Scientist: This site mixes greasy side chains with arginines and glutamates, spread over helix, strand and loop. How does a binder cover the nonpolar patches while satisfying the charges between them? The target is a PepSY domain-containing protein from Kibdelosporangium phytohabitans.

Its sequence is: MLGVMRKLLRIAPPLVTEERALEVARRECAERGWEWREPVRVTEGLREYVIMTNAVARGGNVWMAIDIHTGAVLRASLASR

The 68-residue starting minibinder is: LIRDFAYYYYREALWIYENFGPDRAYDFLTYQLNNIIAEVAPRLSPDELRELRELARRFLRDIRERGR

Backbone model:
């Protein structure tokens, strides 16, 4: 579905893998002093990976979007509760 | 195709609702639906765009009203 939508919209397929995006997100958390808590859920959008840590409980959840083409951190937040 | 894609994120938002509560689900769905609309808008007629925006509003209202 994503591939069909991307092709129709002339959006390039991902150049950054989900695994690489997770590596970037973990590094960003370390740089910000945010604890990386499992399990981690990844939802793929048209141009980004949406990463959610501690995906079984409220509190201590990092939410991060990583560009699928550049690997840049597009936005990041820590939900304390 | 576009409606099915929007519905996919609505289902993800329901999962977020169950695990993280309504506010997080609403914010997630708002962001993803707005992105979809922005990407497809140049390819849609005014009527098609209106229908898509109405669908998005219904999904978001459903998330908001689940907590009432």
């Amino acid at each position: 579905m994503l591939g069909v939508m991307r092709k129709l919209l002339r959006i390039a397929p991902p150049l950054v893998t989900e695994e690489r995006a997770l590596e970037v997100a973990r590094r960003e958390c370390a740089e910000r002093g945010w604890e990386w808590r499992e399990p981690v859920r990844v939802t793929e959008g048209l141009r980004e990976y949406v990463i959610m840590t501690n995906a079984v409980a409220r509190g201590g959840n990092v939410w991060m979007a990583i560009d699928i083409h550049t690997g840049a951190v597009l936005r990041a937040s820590l939900a304390s509760r | 195709l576009i409606r099915d894609f929007a519905y996919y994120y609505y289902r993800e938002a329901l999962w977020i609702y169950e695990n993280f509560g309504p506010d997080r689900a609403y914010d997630f769905l708002t962001y993803q639906l707005n992105n979809i609309i922005a990407e497809v808008a140049p390819r849609l007629s005014p009527d098609e765009l209106r229908e898509l925006r109405e669908l998005a509003r219904r999904f978001l209202r459903d998330i908001r009203e689940r907590g009432r």

Colleague: It has two helices at the interface to work with. All structures and binding effects here are computed by a model, and none is measured.

Scientist: Take the mutation Y9->S. In the binder's first helix, Y9 hydrogen-bonds to the backbone of target E44.

Colleague: The modelled interaction gets weaker, and no reliable pose emerges. Serine is probably too short to reach that backbone.

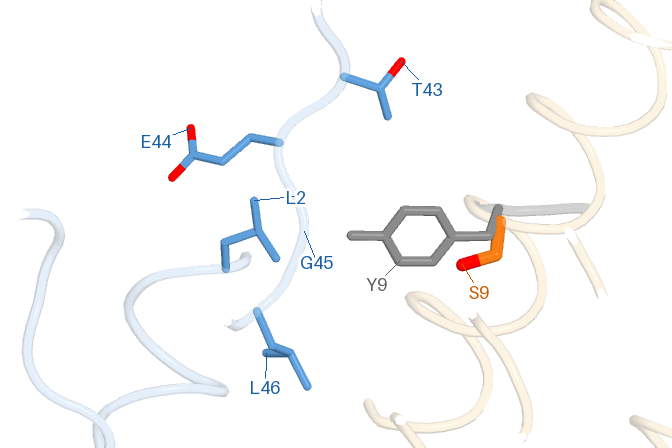
Y9->S near target E44, G45 and L46, with the old side chain gray, the new one orange and target residues blue. Only one of the repeated predictions is pictured each time, with dashes for its possible hydrogen bonds; the text goes by what most predictions agree on, which may be fewer bonds.

Scientist: What about R24->Q, in the second helix? The arginine lies against target W63.

Colleague: The predicted effect is strongly positive, making this the current lead. Glutamine still rests on W63, while binder E39 gains target I11 and binder Y31 loses its hydrogen bond to target R75. Those contacts hardly explain the gain, but shedding a positive charge may suit this arginine-rich target.

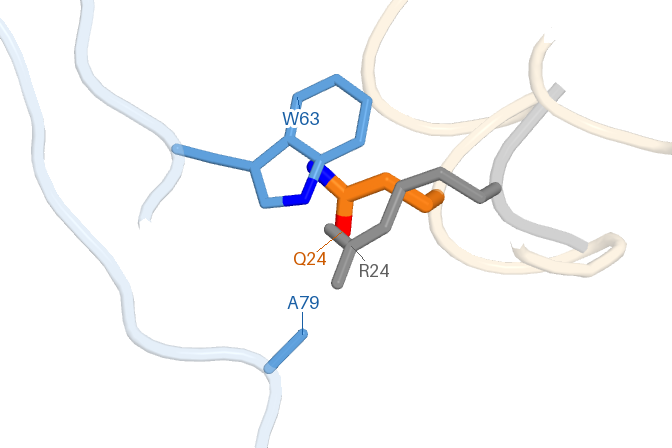
R24->Q beside target W63 and A79.

Scientist: Next come F5->E, F20->Y and Q24->Y. F5 touches target M1, L2, M5 and L46, F20 nestles among M52, W63 and the loop around A57, and Q24 meets W63.

Colleague: The modelled interaction gets much weaker, with no dependable placement. A charge in a greasy patch could be costly, as could crowding near W63, but the mutations can't be separated.

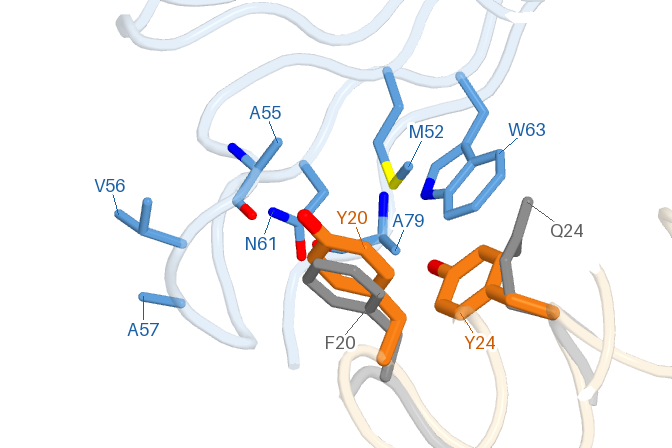
F20->Y and Q24->Y, overlaid on the earlier pose, near target M52, A57 and W63.

Scientist: And Y9->L, E12->D and F20->L? Y9 touches target E44 and G45, E12 forms a salt bridge with R41 and a hydrogen bond with T43, and F20 covers the M52 patch.

Colleague: The predicted effect is sharply negative, and the pose is uncertain. All three side chains shrink, so they may fall short of their partners.

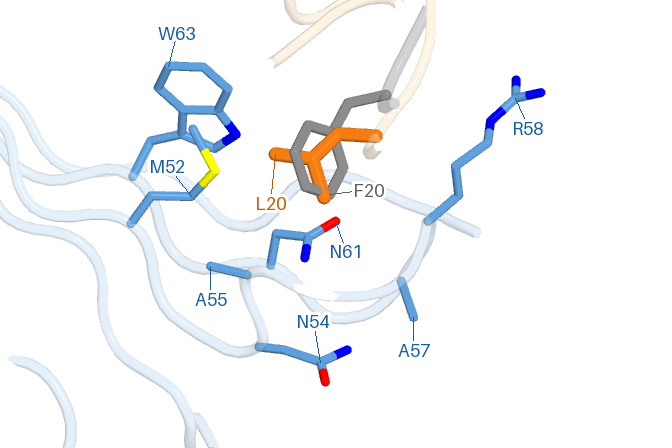
F20->L among target M52, A55, A57 and W63.

Scientist: Suppose we pair I2->V with Y31->R. I2 only grazes target M5, and Y31 leans on target R75.

Colleague: That step makes the modelled interaction weaker. R31 stays against R75, bringing like charges together. Binder L1, V2 and F5 pick up target L9, while binder V40 and R43 lose it and F20 loses target A57. That exchange may be a poor one.

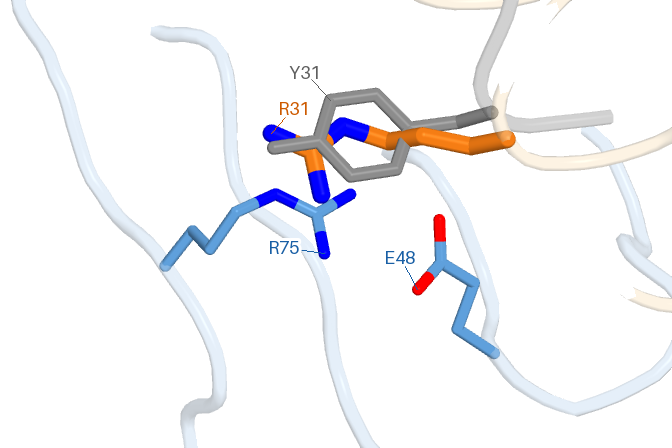
Y31->R near target E48 and R75.

Scientist: How about F5->M, I16->L and E39->G? F5 covers the target's N-terminal patch, I16 touches W63, and E39 contacts I11 and L46 and forms a salt bridge with R47.

Colleague: The predicted effect is heavily negative, leaving no trustworthy pose. Glycine may loosen the helix, though either hydrophobic swap could also spoil the fit.

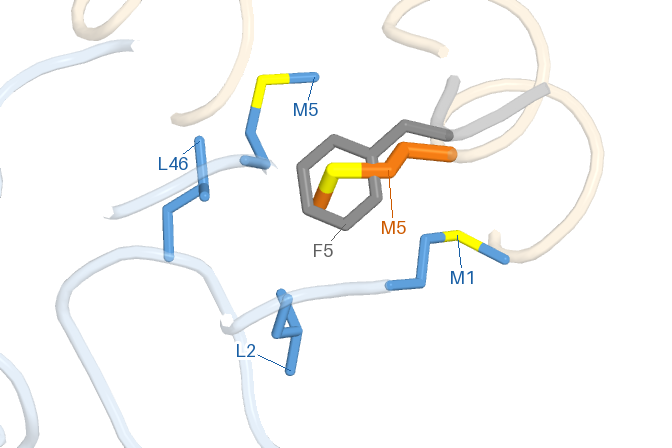
F5->M beside target M1, L2, M5 and L46.

Scientist: Then Y9->W, E12->D and I16->L? The old residues meet target E44 and G45, R41 and T43, and W63, respectively.

Colleague: Again the modelled interaction gets far weaker, and the binder has no clear placement. Tryptophan lacks tyrosine's hydroxyl and aspartate has less reach than glutamate, so the polar contacts may suffer.

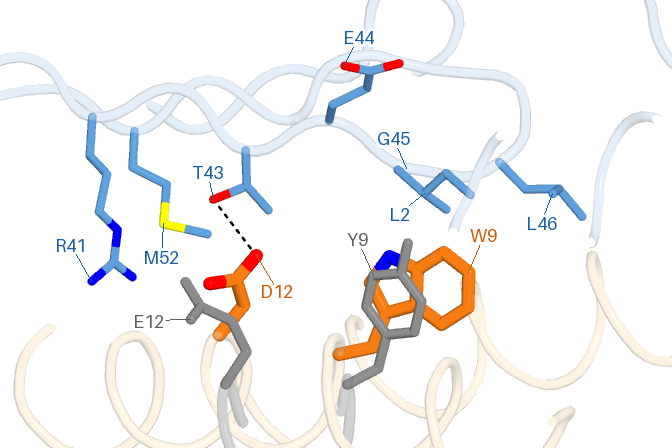
Y9->W and E12->D near target R41, T43 and E44.

Scientist: Consider Y9->H, Q32->E and R43->F. Y9 bonds to target E44's backbone and Q32 to E48. Binder R43 lies on target L9 and bonds to its backbone, close to R10.

Colleague: The predicted effect is very negative, with no convincing pose. E32 would face another acid, and phenylalanine cannot replace arginine's hydrogen bond. Both are plausible costs, neither proven.

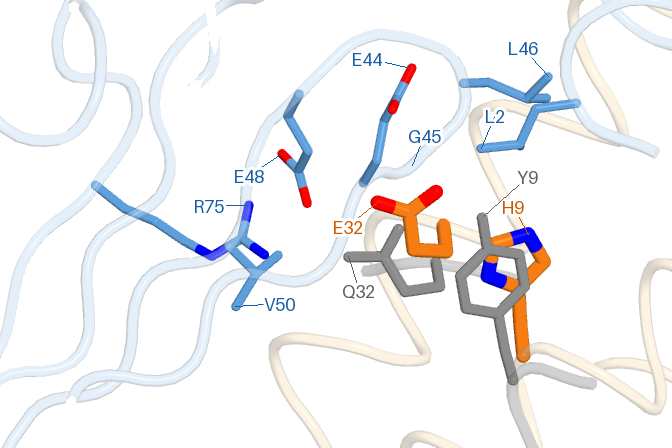
Q32->E and Y9->H near target E44, G45 and E48.

Scientist: What if the charges stay, with D4->E and E39->D? D4 brushes target M1, and E39 touches I11, L46 and R47.

Colleague: The modelled interaction gets much weaker. E4 finds no lasting partner, and D39 keeps the R47 salt bridge but loses the packing. Binder W15 gains target A55 as F20 loses A57. Keeping that bridge is apparently not enough.

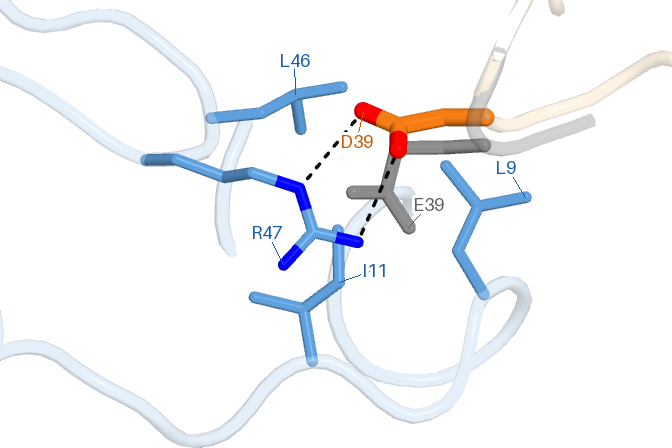
E39->D near target I11, L46 and R47.

Scientist: Now F20->E, F28->Q and V40->W. F20 fills the M52 patch, F28 lies on target T43 and V50, and V40 touches target L9.

Colleague: A large negative effect is predicted, and the pose is unresolved. Turning two aromatic residues polar probably strips away useful packing, and tryptophan may crowd L9.

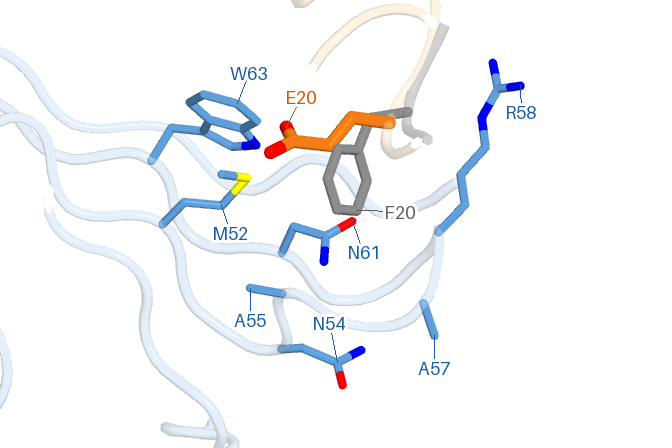
F20->E, overlaid on the earlier pose, near target M52, A57 and W63.

Scientist: What about Y8->M with Y31->R? Y8 has no consistent target contact, and Y31 rests on R75.

Colleague: The modelled interaction gets stronger, and both mutations enter the current lead. M8 reaches target M1, binder F28 gains W63, and E39 gains L9. R31 lies against R75 despite their charges. The added packing may be what helps. Since Y31->R also appeared in a weaker variant, it earns no separate credit.

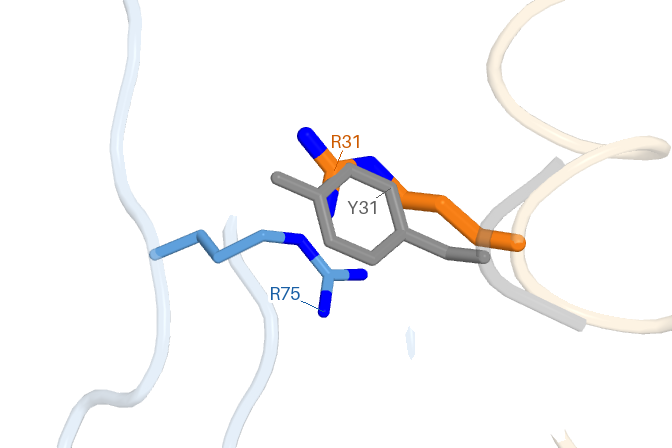
Y31->R beside target R75.

Scientist: And M8->K alone, replacing that methionine against target M1?

Colleague: The predicted effect is negative. Lysine only skims target E44, the M1 contact goes, and binder F28 loses W63. Nonpolar packing seems worth more here than a loose approach to an acid.

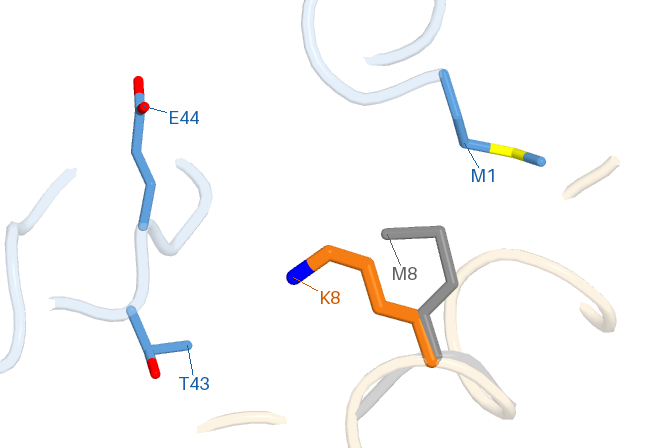
M8->K near target M1, T43 and E44.

Scientist: Take F5->V, Y17->A and E39->A. F5 touches target M1, L2, M5 and L46, Y17 has no steady partner, and E39 meets L9, I11, L46 and R47.

Colleague: The predicted effect is positive, and the current lead takes all three. V5 keeps M1 and M5, while A17 stays out of contact. A39 barely reaches L9 and L46, and the salt bridge is gone. Binder L1, D4 and F20 gain target V4, M1 and V56, respectively, though M8 loses M1 and F20 loses N61. Smaller side chains may let the binder settle differently.

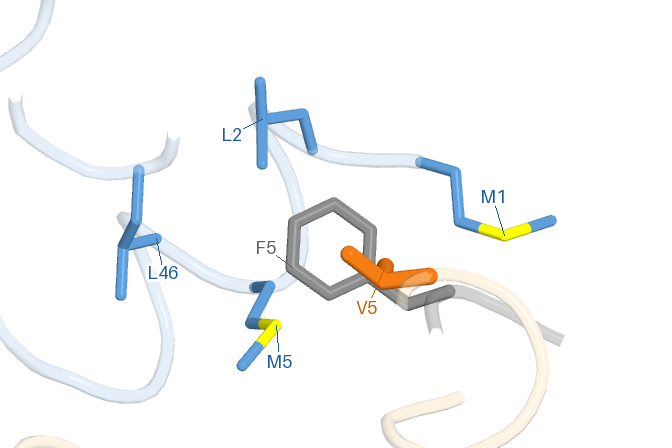
F5->V beside target M1, L2, M5 and L46.

Scientist: How do D4->N and R31->K fare? D4 now rests on target M1, and R31 on R75.

Colleague: The modelled interaction gets far weaker, although both contacts persist. Binder W15 loses target M52, and F20 loses V56 and A57. Gains elsewhere, including a Y9 bond to target L46's backbone, suggest a shift away from that loop.

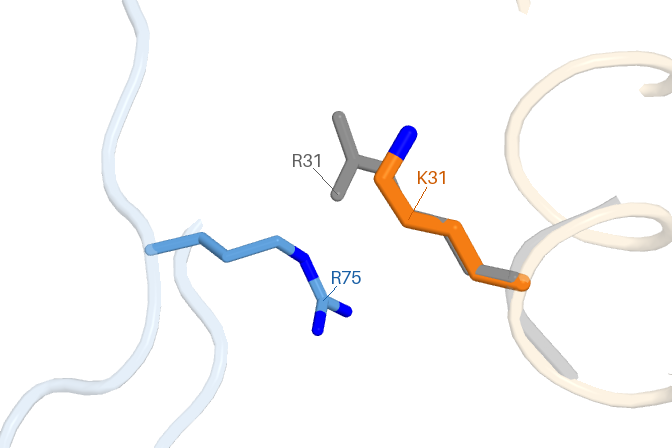
R31->K beside target R75.

Scientist: What about F28->W? The phenylalanine sits on target T43, V50 and W63.

Colleague: The predicted effect is strongly negative. Tryptophan touches the same residues, but binder F20 loses V56 and A57, and Q24 loses a hydrogen bond to W63. The larger ring may wedge its neighbours away.

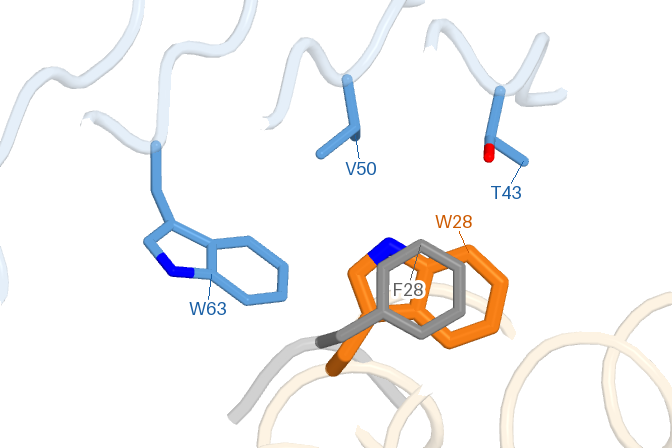
F28->W against target T43, V50 and W63.

Scientist: Then L1->I, Y9->P and E12->M? L1 touches target V4 and M5, Y9 bonds to E44, and E12 holds R41 and T43.

Colleague: The modelled interaction gets much weaker, with no credible pose. Proline probably distorts the helix, and methionine cannot form the salt bridge.

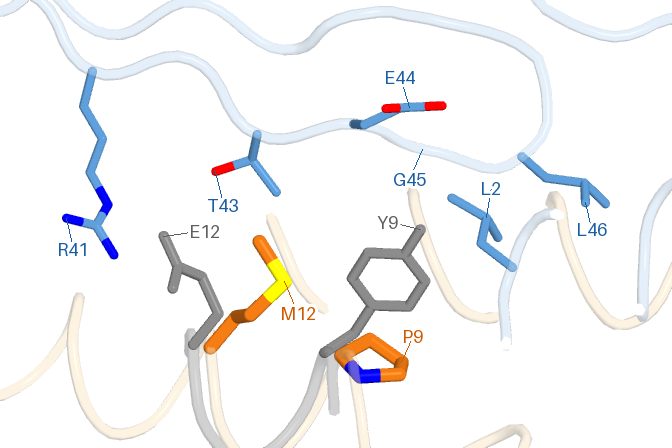
E12->M and Y9->P, overlaid on the earlier pose, near target R41, T43 and E44.

Scientist: Consider D4->V, W15->Q and R31->D. D4 touches target M1, W15 covers R41 and M52, and R31 sits by R75.

Colleague: The predicted effect is sharply negative. D31 does form a salt bridge with R75, and Q15 a hydrogen bond with R41, but V4 hardly touches M1. Binder F20 again loses V56 and A57, and Q24 its W63 bond. The new polar contacts seem unable to compensate.

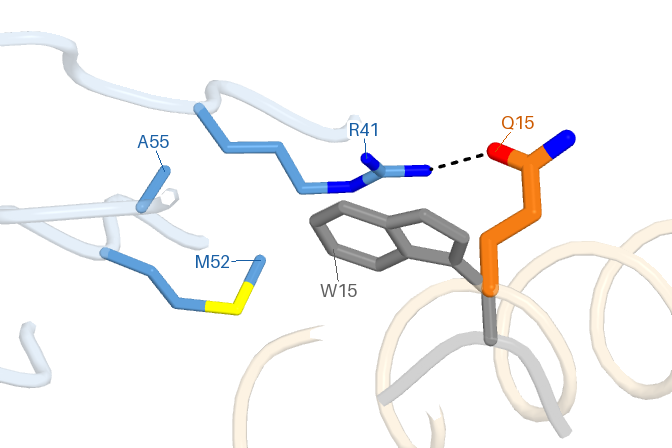
W15->Q near target R41, M52 and A55.

Scientist: And W15->N by itself, replacing the ring on target R41 and M52?

Colleague: The modelled interaction gets far weaker. Asparagine scarcely reaches R41, binder F20 loses V56 and A57, and Q24 loses A79. The broad ring probably helps seat this end of the helix.

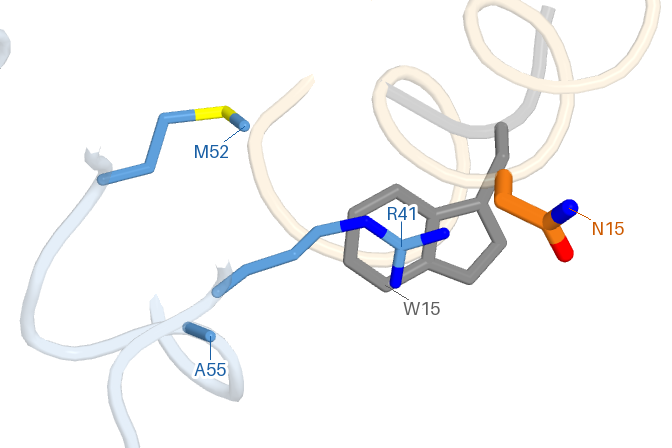
W15->N near target R41, M52 and A55.

Scientist: Which design comes out best overall?

Colleague: The one carrying F5->V, Y8->M, Y17->A, R24->Q, Y31->R and E39->A. Its modelled interaction is much stronger than the starting design's, and its interface is predicted with confidence.

Its sequence is: LIRDVAYMYYREALWIAENFGPDQAYDFLTRQLNNIIAAVAPRLSPDELRELRELARRFLRDIRERGR

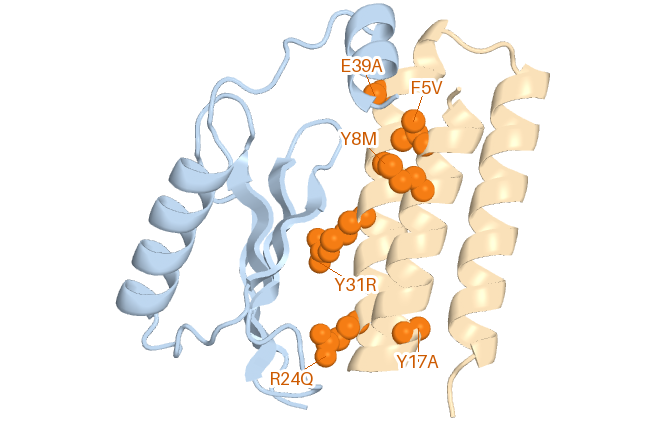
The final complex, with the target pale blue, the binder pale orange and side chains that differ from the start as orange spheres.

Scientist: So what does this target want from a binder?

Colleague: The predictions favor a nonpolar core: W15 over target R41 and M52, I16 on W63, F20 against M52 and the A55 to A57 loop, and F28 on T43, V50 and W63. F20's contact with A57 disappears in several weaker variants. Binder L1, V5, I36 and V40 cover the target's N-terminal patch.

Around these, they favor polar groups with enough reach: Y9 to the target's E44 backbone, E12 to R41 and T43, neutral Q24 to N61 and W63, Q32 and N35 to E48, and R43 to the L9 backbone. Support is clearest at binder positions 9, 15, 24 and 28, which were each changed alone.

They argue against serine at 9, a small polar residue at 15, arginine at 24, tryptophan at 28 and lysine at 8. Salt bridges alone are a poor guide, since the best predicted design gives one up and tolerates like charges beside target R75.